Designing a minibinder against a Spirochaetales plasmid stabilization protein

The binder covered a surface of the target formed by two helices and the neighboring strands, where hydrophobic side chains lay among acidic and basic ones. The target was a plasmid stabilization system protein from Spirochaetales, and the binder was a helical chain of 87 residues.

Target sequence: MAYEVKLLKRSRIDIDEICQYKSQFYPGTVDRFLDKLEKELNSIADNPFICPEYYGNKKYHRLLVQDYLVFYRIFETAKTVRVYRILNGKRDIPAILS

Starting binder: QSSEELRRLIRSMRRFIGRYNRARRQGNRGATQLFMNVIRYFYRRIRELEDDGNEEVDEVFREFREILASSGEDKEDAEEDAEEAAQ

Predicted complex (target, then binder):
């Protein structure tokens, strides 16, 4: 049985900010990002252990979607994956995830 | 120009409503959360451009309110997002 993926409130705000940013560019840029994000979220729902642990805090795993890193935790007993943040990989991740 | 942008936003909102409905039927909670968040984003963008007298806007906003009413999401979060977008 697949894991249930839950987007926590802060990660939903992150997605809104990404959509706002990308909407200023090429038409379809938002759609393309969301298509890839959906595909990758479905992949970790099927097997959340396919993505490496984040070395800066090993309770997180990190999934790459375009230029963004999706930080999530695995809760095996509940069969859930909780997505905490979705951040541009060029940002100061340790300061943000502290 | 702004008329073309509005039509594009409406098409996107409808597309993601359809994707939301499919994900919900499949029991894919992660995808339903993702697509609801995206629908709210397009709702706010459309509100910024035009809000009265457009029949296509009225139709897609009605469909959005229907899925909000049937949603399994936290009611407080949905109300906050809808109120923010209405401003």
């Amino acid at each position: 049985m697949a894991y249930e993926v839950k987007l926590l409130k802060r990660s939903r705000i992150d997605i809104d900010e990404i959509c706002q940013y990308k909407s200023q560019f090429y038409p379809g840029t938002v759609d393309r990002f969301l298509d890839k994000l959906e595909k990758e979220l479905n992949s970790i729902a099927d097997n959340p252990f396919i993505c490496p642990e984040y070395y800066g805090n090993k309770k997180y795993h990190r999934l790459l979607v375009q230029d963004y890193l999706v930080f999530y935790r695995i809760f095996e007993t509940a069969k859930t994956v909780r997505v905490y943040r979705i951040l541009n990989g060029k940002r100061d991740i340790p300061a943000i995830l502290s | 120009q702004s008329s073309e942008e509005l039509r594009r936003l409406i098409r996107s909102m409808r597309r993601f409503i359809g994707r939301y409905n499919r994900a919900r039927r499949q029991g894919n909670r992660g995808a339903t959360q993702l697509f609801m968040n995206v629908i709210r984003y397009f709702y706010r963008r459309i509100r910024e451009l035009e809000d009265d007298g457009n029949e296509e806007v009225d139709e897609v906003f009605r469909e959005f309110r229907e899925i909000l009413a049937s949603s399994g999401e936290d009611k407080e979060d949905a109300e906050e997002d809808a109120e923010e977008a209405a401003q």

All structures and binding effects described here were computed, and none was measured. Each design was made from, and compared with, the best one so far, called the reference. Replacements always refer to binder residues.

1. Phe35→Lys, Val38→Phe and Asp77→Asn together left predicted affinity about the same. In helix 2, Lys35 added a salt bridge to target Glu38, and Phe38 reached target Leu37 as well as Leu34. Asn77 gave up the salt bridge to target Arg12, and contacts with target Glu4 and Asn42 also disappeared. Gains and losses may have canceled, and the starting binder remained the reference.

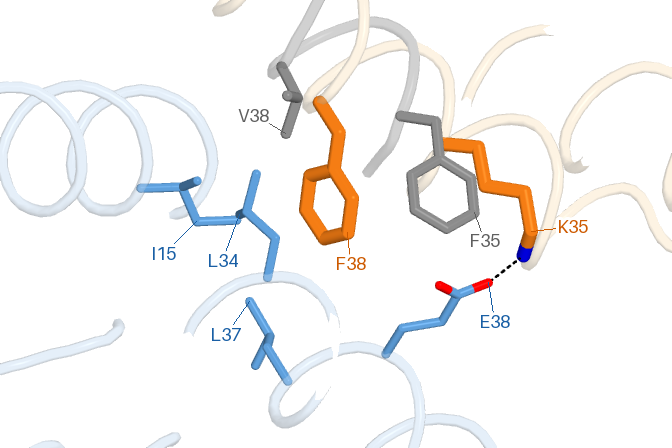
Val38→Phe and Phe35→Lys near target Ile15, Leu34, Leu37 and Glu38, with old side chains gray, new ones orange and target residues blue. Each close-up shows one of several predicted models, with close polar atoms joined by dashes; only those that persist from model to model count as bonds in the text.

2. Tyr41→Phe, in helix 2, had a positive predicted effect. The ring still lay against target Cys19 and Gln20, but the hydrogen bonds to the Cys19 backbone and Ser23 were gone. Those bonds may not have repaid the cost of stripping water from the hydroxyl. This design became the reference.

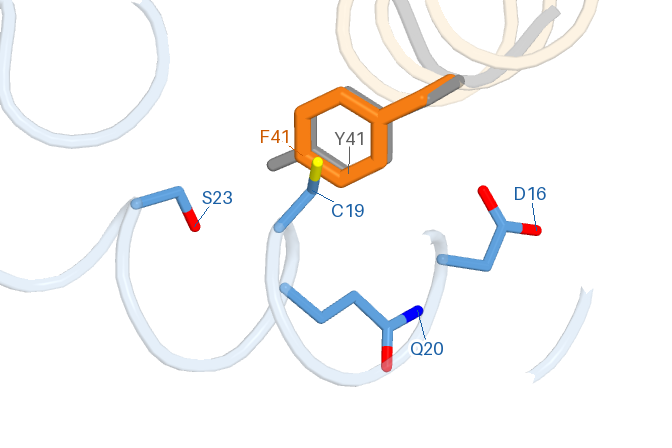
Tyr41→Phe beside target Asp16, Cys19, Gln20 and Ser23.

3. Gly30→Leu was computed to be unfavorable and was dropped. Glycine, early in helix 2, had formed a backbone-to-backbone hydrogen bond with Val5 on a target strand. Leucine touched target Val5, Leu7 and Leu41, but that bond was lost, as was the one from binder Asn28 to target Asn42. The side chain probably prevented a close approach.

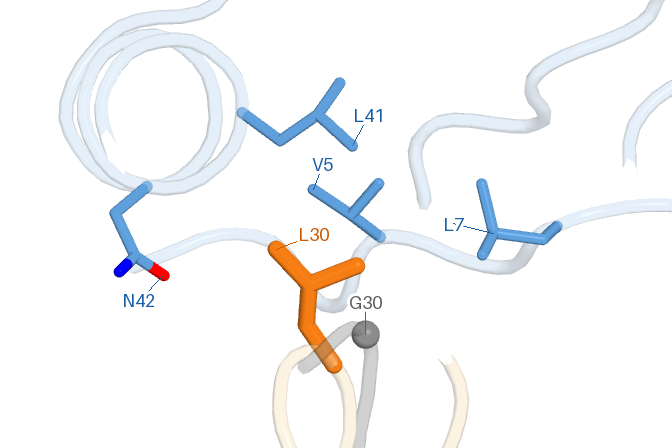
Gly30→Leu with target Val5, Leu7, Leu41 and Asn42.

4. With Phe16→Tyr, predicted affinity rose sharply. This helix 1 ring kept its contact with target Leu34 and gained a hydrogen bond to target Asp31. A carboxylate is a good acceptor for a phenolic hydroxyl, which plausibly explained the gain. The design became the new reference.

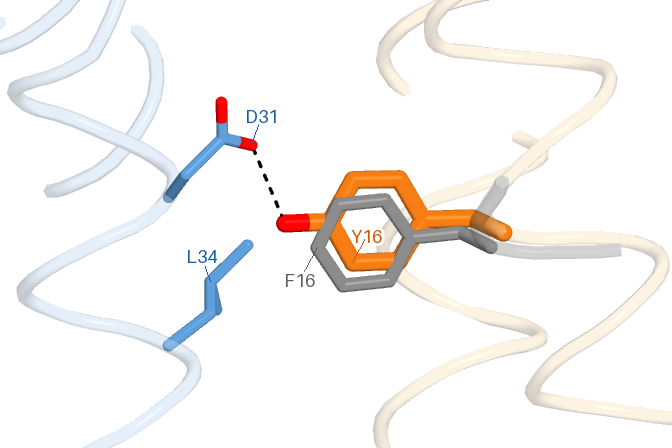
Phe16→Tyr next to target Asp31 and Leu34.

5. Phe42→Tyr scored level with the reference and was not kept. The helix 2 phenylalanine had no consistent contact with the target, and tyrosine only grazed target Val30 and Asp31. This hydroxyl apparently found no firm partner.

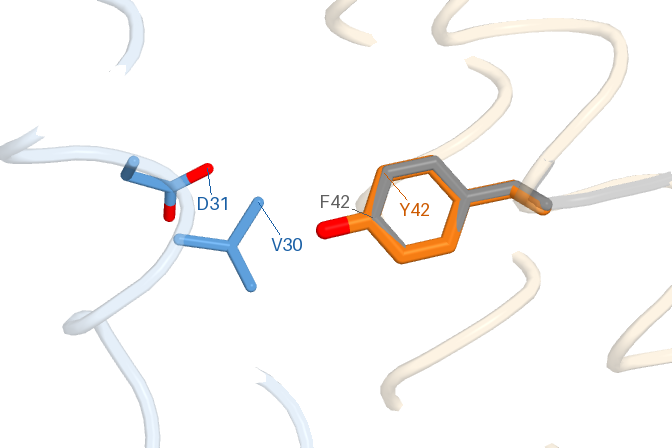
Phe42→Tyr near target Val30 and Asp31.

6. The predicted effect of Glu80→Lys was neutral, so the reference stood. In helix 4, glutamate had touched target Leu8, hydrogen-bonded to the target Lys9 backbone and paired with target Arg12. Lysine made no lasting contact, and salt bridges from binder Asp77 and Glu83 also lapsed. These links seemed to contribute little overall.

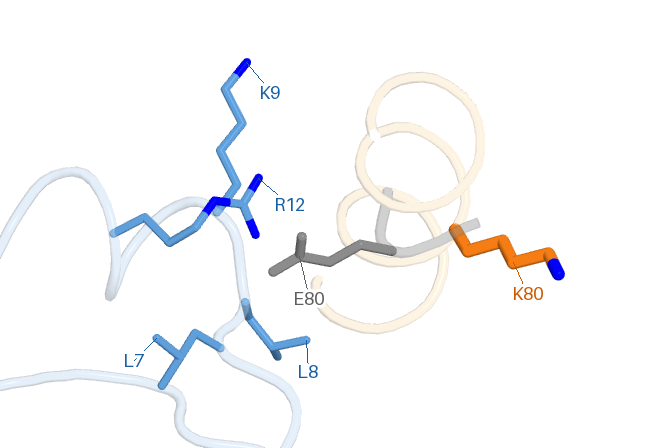
Glu80→Lys alongside target Leu7, Leu8, Lys9 and Arg12.

7. Glu84→Ser made no appreciable difference to predicted affinity and was set aside. Glutamate had rested on target Leu8, whereas serine merely brushed target Arg82. The salt bridges from binder Asp77 to target Arg12 and binder Glu83 to target Arg82 vanished again, suggesting a tolerant contact along helix 4.

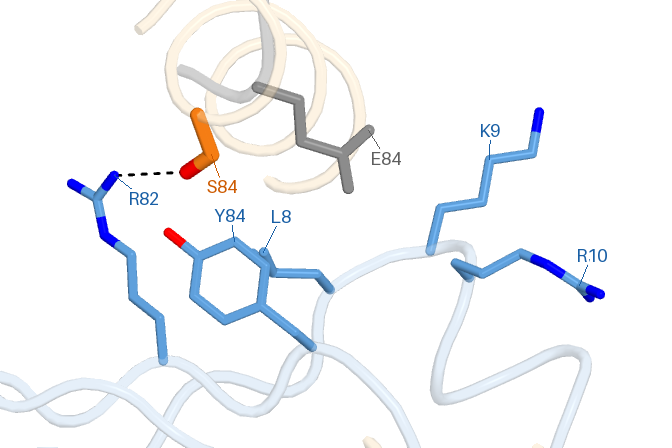
Glu84→Ser with target Leu8, Lys9, Arg10, Arg82 and Tyr84.

8. A design combining Asn37→His, Phe41→Tyr and Glu80→His scored far below the reference and was discarded. His37, in helix 2, kept the hydrogen bond to the target Arg12 backbone and spread onto target Ile15 and Asp16. Tyr41 bonded again to the target Cys19 backbone, while His80 lost the pairing with Arg12. Reversing the gain of design 2 probably contributed, but the individual effects could not be separated.

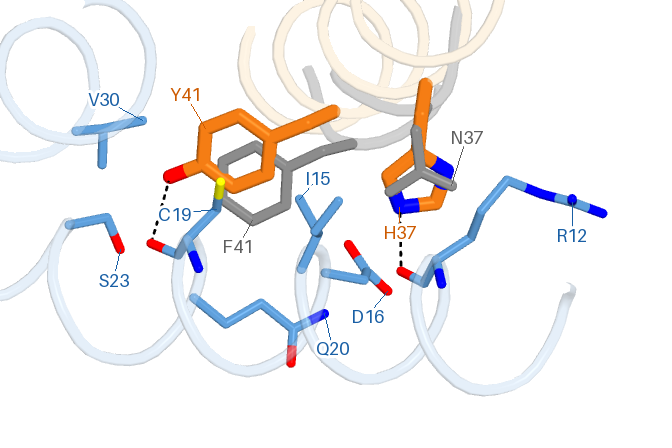
Phe41→Tyr and Asn37→His along target Arg12, Ile15, Asp16, Cys19, Gln20 and Ser23.

9. Gln33→Lys, Glu80→Met and Gln87→Leu were jointly expected to reduce affinity, and none was retained. Lys33, in helix 2, lost a hydrogen bond to the target Leu7 backbone and brought positive charge against target Arg12. Met80 traded its polar links for contact with target Lys6 and Leu8. At the C-terminus, Leu87 lay on target Phe75 instead of bonding to target Arg73 and Tyr84. Lost polar contacts may have mattered, though no single replacement could be blamed.

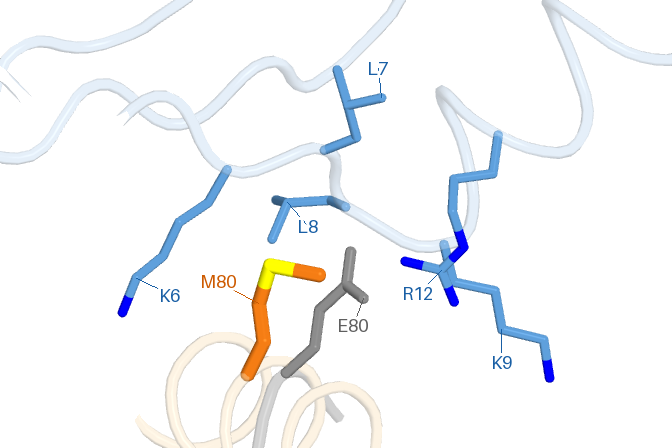
Glu80→Met beside target Lys6, Leu7, Leu8, Lys9 and Arg12.

10. For Arg19→Gln, Leu34→Asn and Glu83→Ile, the predicted effect was strongly negative, and the reference was kept. The complex could not be modeled reliably, so the new contacts were unknown. Previously, binder Arg19 had paired with target Asp35 and Glu38, and binder Glu83 with target Lys6 and Arg82. Binder Leu34, in helix 2, had nestled against target Ile15, Leu37 and Glu38. Placing a polar amide in that largely hydrophobic spot was a plausible but untested cause.

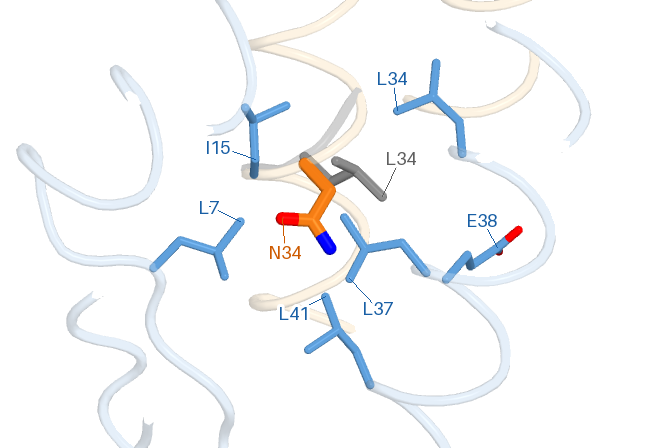
Leu34→Asn, overlaid on the earlier design's pose, among target Leu7, Ile15, Leu34, Leu37, Glu38 and Leu41.

11. Arg8→His was computed to be neutral and was not adopted. Both side chains leaned from helix 1 onto target Pro27, a contact that evidently did not need arginine's length or charge.

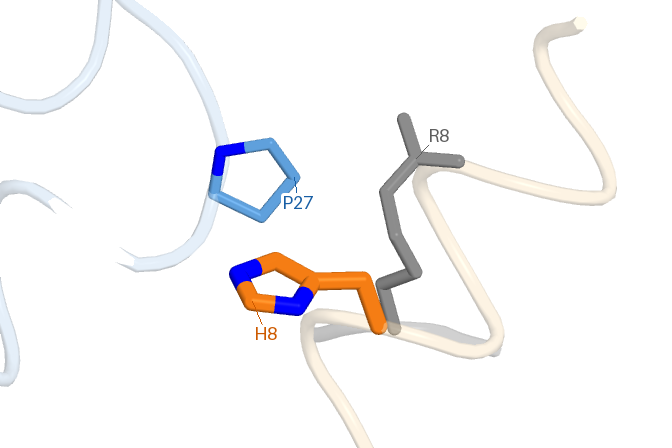
Arg8→His at target Pro27.

12. After Arg19→Glu, Asn37→Gln and Gln87→Arg, predicted affinity held steady, as did the reference. Glu19 lost the salt bridges to target Asp35 and Glu38, and Arg87 sat near the like charge of target Arg82. Gln37 gave up the bond to the target Arg12 backbone but lay across Arg12, Ile15 and Asp16. That contact, and a new salt bridge from binder Arg15 to target Asp35, may have compensated.

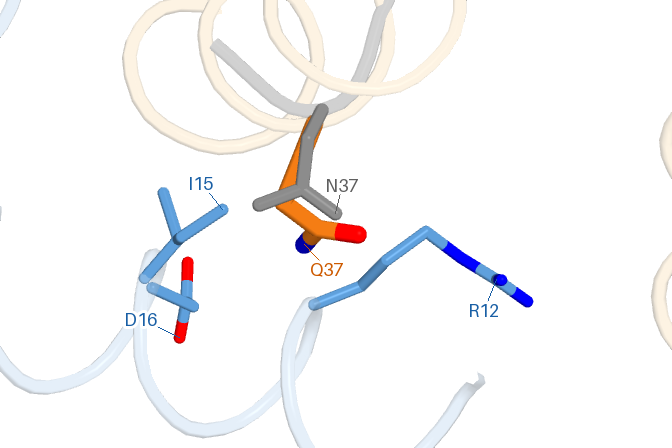
Asn37→Gln against target Arg12, Ile15 and Asp16.

13. Arg45→Gln scored about even with the reference and went no further. The helix 2 arginine had hydrogen-bonded to target Ser23, while glutamine found no regular partner. That bond appeared dispensable.

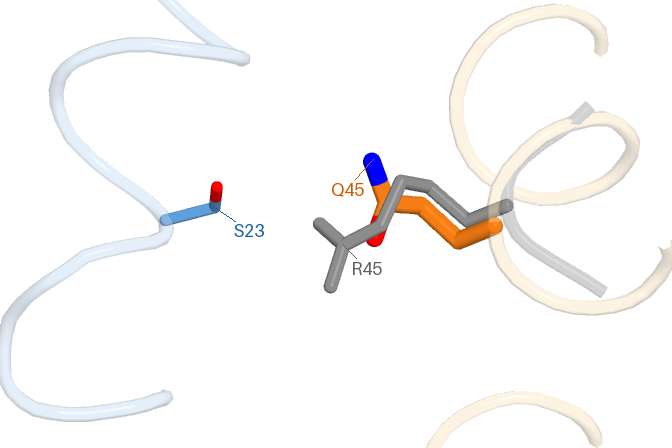
Arg45→Gln near target Ser23.

14. Arg15→Lys was expected neither to enhance nor to reduce affinity, and arginine stayed. Lysine preserved the salt bridge from helix 1 to target Asp31, so either positive side chain seemed adequate, even though binder Arg19 lost its pairing with target Glu38.

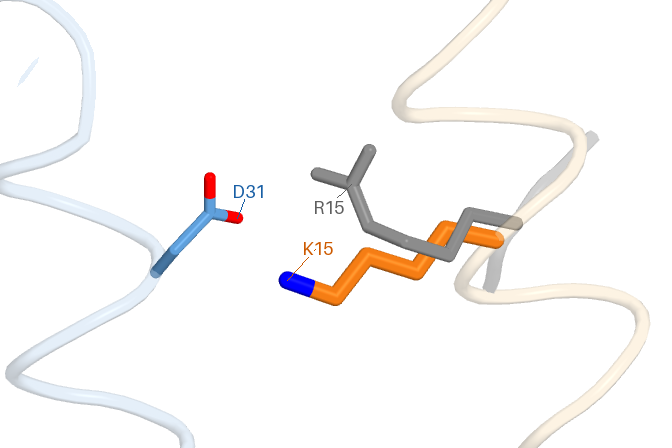
Arg15→Lys facing target Asp31.

15. Glu80→Val left predicted affinity essentially unchanged and was not carried forward. Valine touched target Arg82 in place of glutamate's contacts with target Leu8, Lys9 and Arg12. Binder Asp81 took up the links to Lys9 and Arg12, suggesting that the acids of helix 4 could substitute for one another.

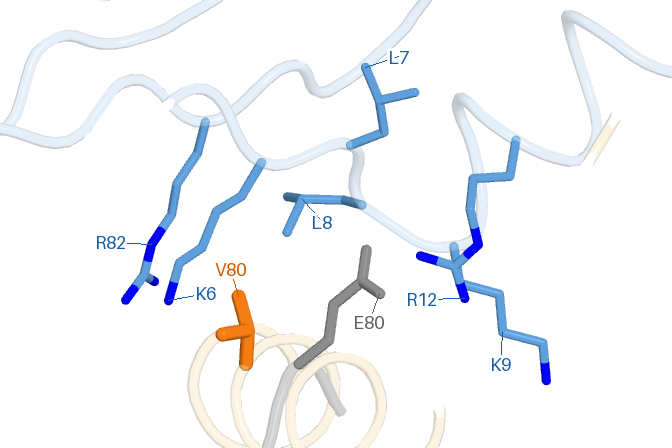
Glu80→Val with target Lys6, Leu7, Leu8, Lys9, Arg12 and Arg82.

16. The combination of Gln1→Ser, Asn37→Val and Arg44→Glu was computed to be favorable and became the reference. Position 1 made no stable contact before or after, and Glu44, in helix 2, lost the salt bridge to target Asp16. Val37 exchanged the bond to the target Arg12 backbone for packing across Arg12, Ile15 and Asp16. A compact nonpolar side chain may have suited that spot, but histidine and glutamine had reached the same residues in designs that did not improve, so the contacts alone did not explain the gain.

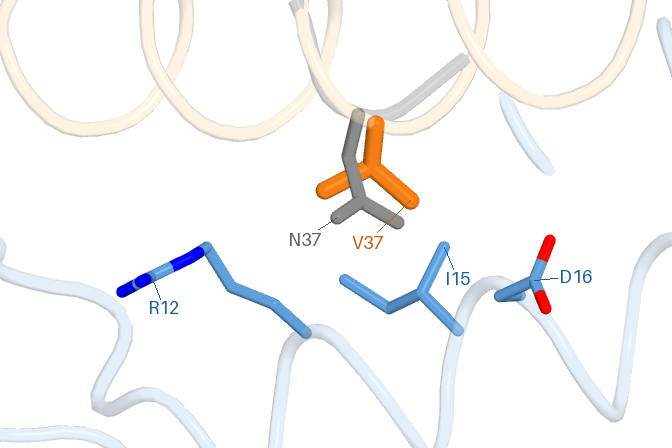
Asn37→Val against target Arg12, Ile15 and Asp16.

17. Arg8→His, made on the new reference, had a negligible predicted effect and was left out. This time histidine lost steady contact with target Pro27, while binder Phe41 picked up target Ser23. Position 8 again appeared peripheral.

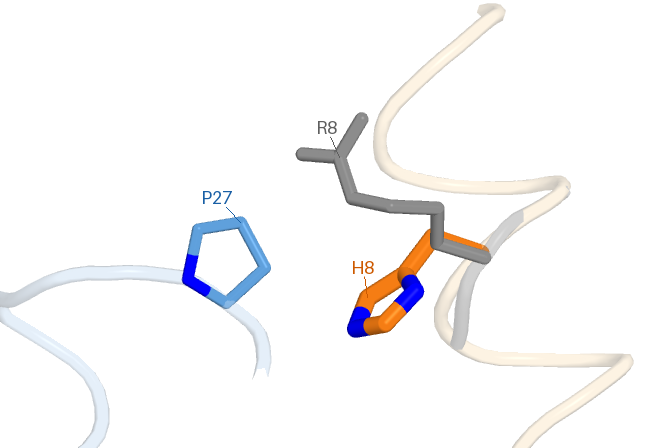
Arg8→His in the vicinity of target Pro27.

Design 16 was the best overall. It carried Gln1→Ser, Phe16→Tyr, Asn37→Val, Tyr41→Phe and Arg44→Glu, scored far above the starting binder in predicted affinity, and had a confidently modeled interface.

Final binder: SSSEELRRLIRSMRRYIGRYNRARRQGNRGATQLFMVVIRFFYERIRELEDDGNEEVDEVFREFREILASSGEDKEDAEEDAEEAAQ

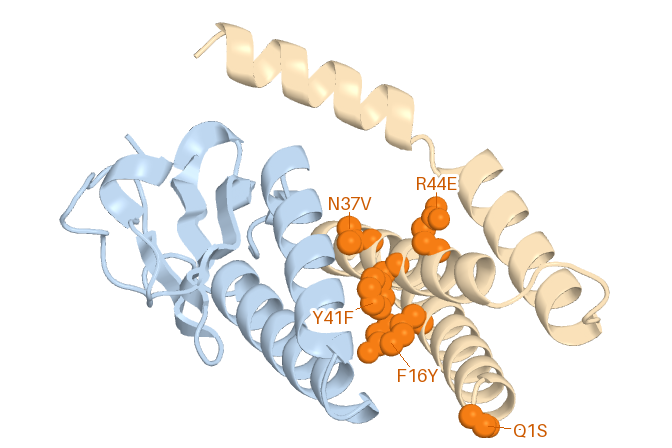
The final complex, with the target pale blue, the binder pale orange and side chains that differ from the start as orange spheres.

The predictions favored an interface carried mainly by binder helices 1 and 2. The clearest preferences were tyrosine at 16, bonding to target Asp31 while covering target Leu34; phenylalanine at 41, against target Cys19 and Gln20; and glycine at 30, letting the backbone meet target Val5. With less certainty, because they were changed only in combinations, they favored leucine at 34 and valine at 37 near target Ile15, and glutamine at 33 beside the target Leu7 backbone.

Either arginine or lysine served at binder position 15, and positions 8, 42, 45, 80 and 84 tolerated the single replacements tried. The predictions argued against bulk at 30, a hydroxyl on the ring at 41 and, tentatively, a polar side chain at 34.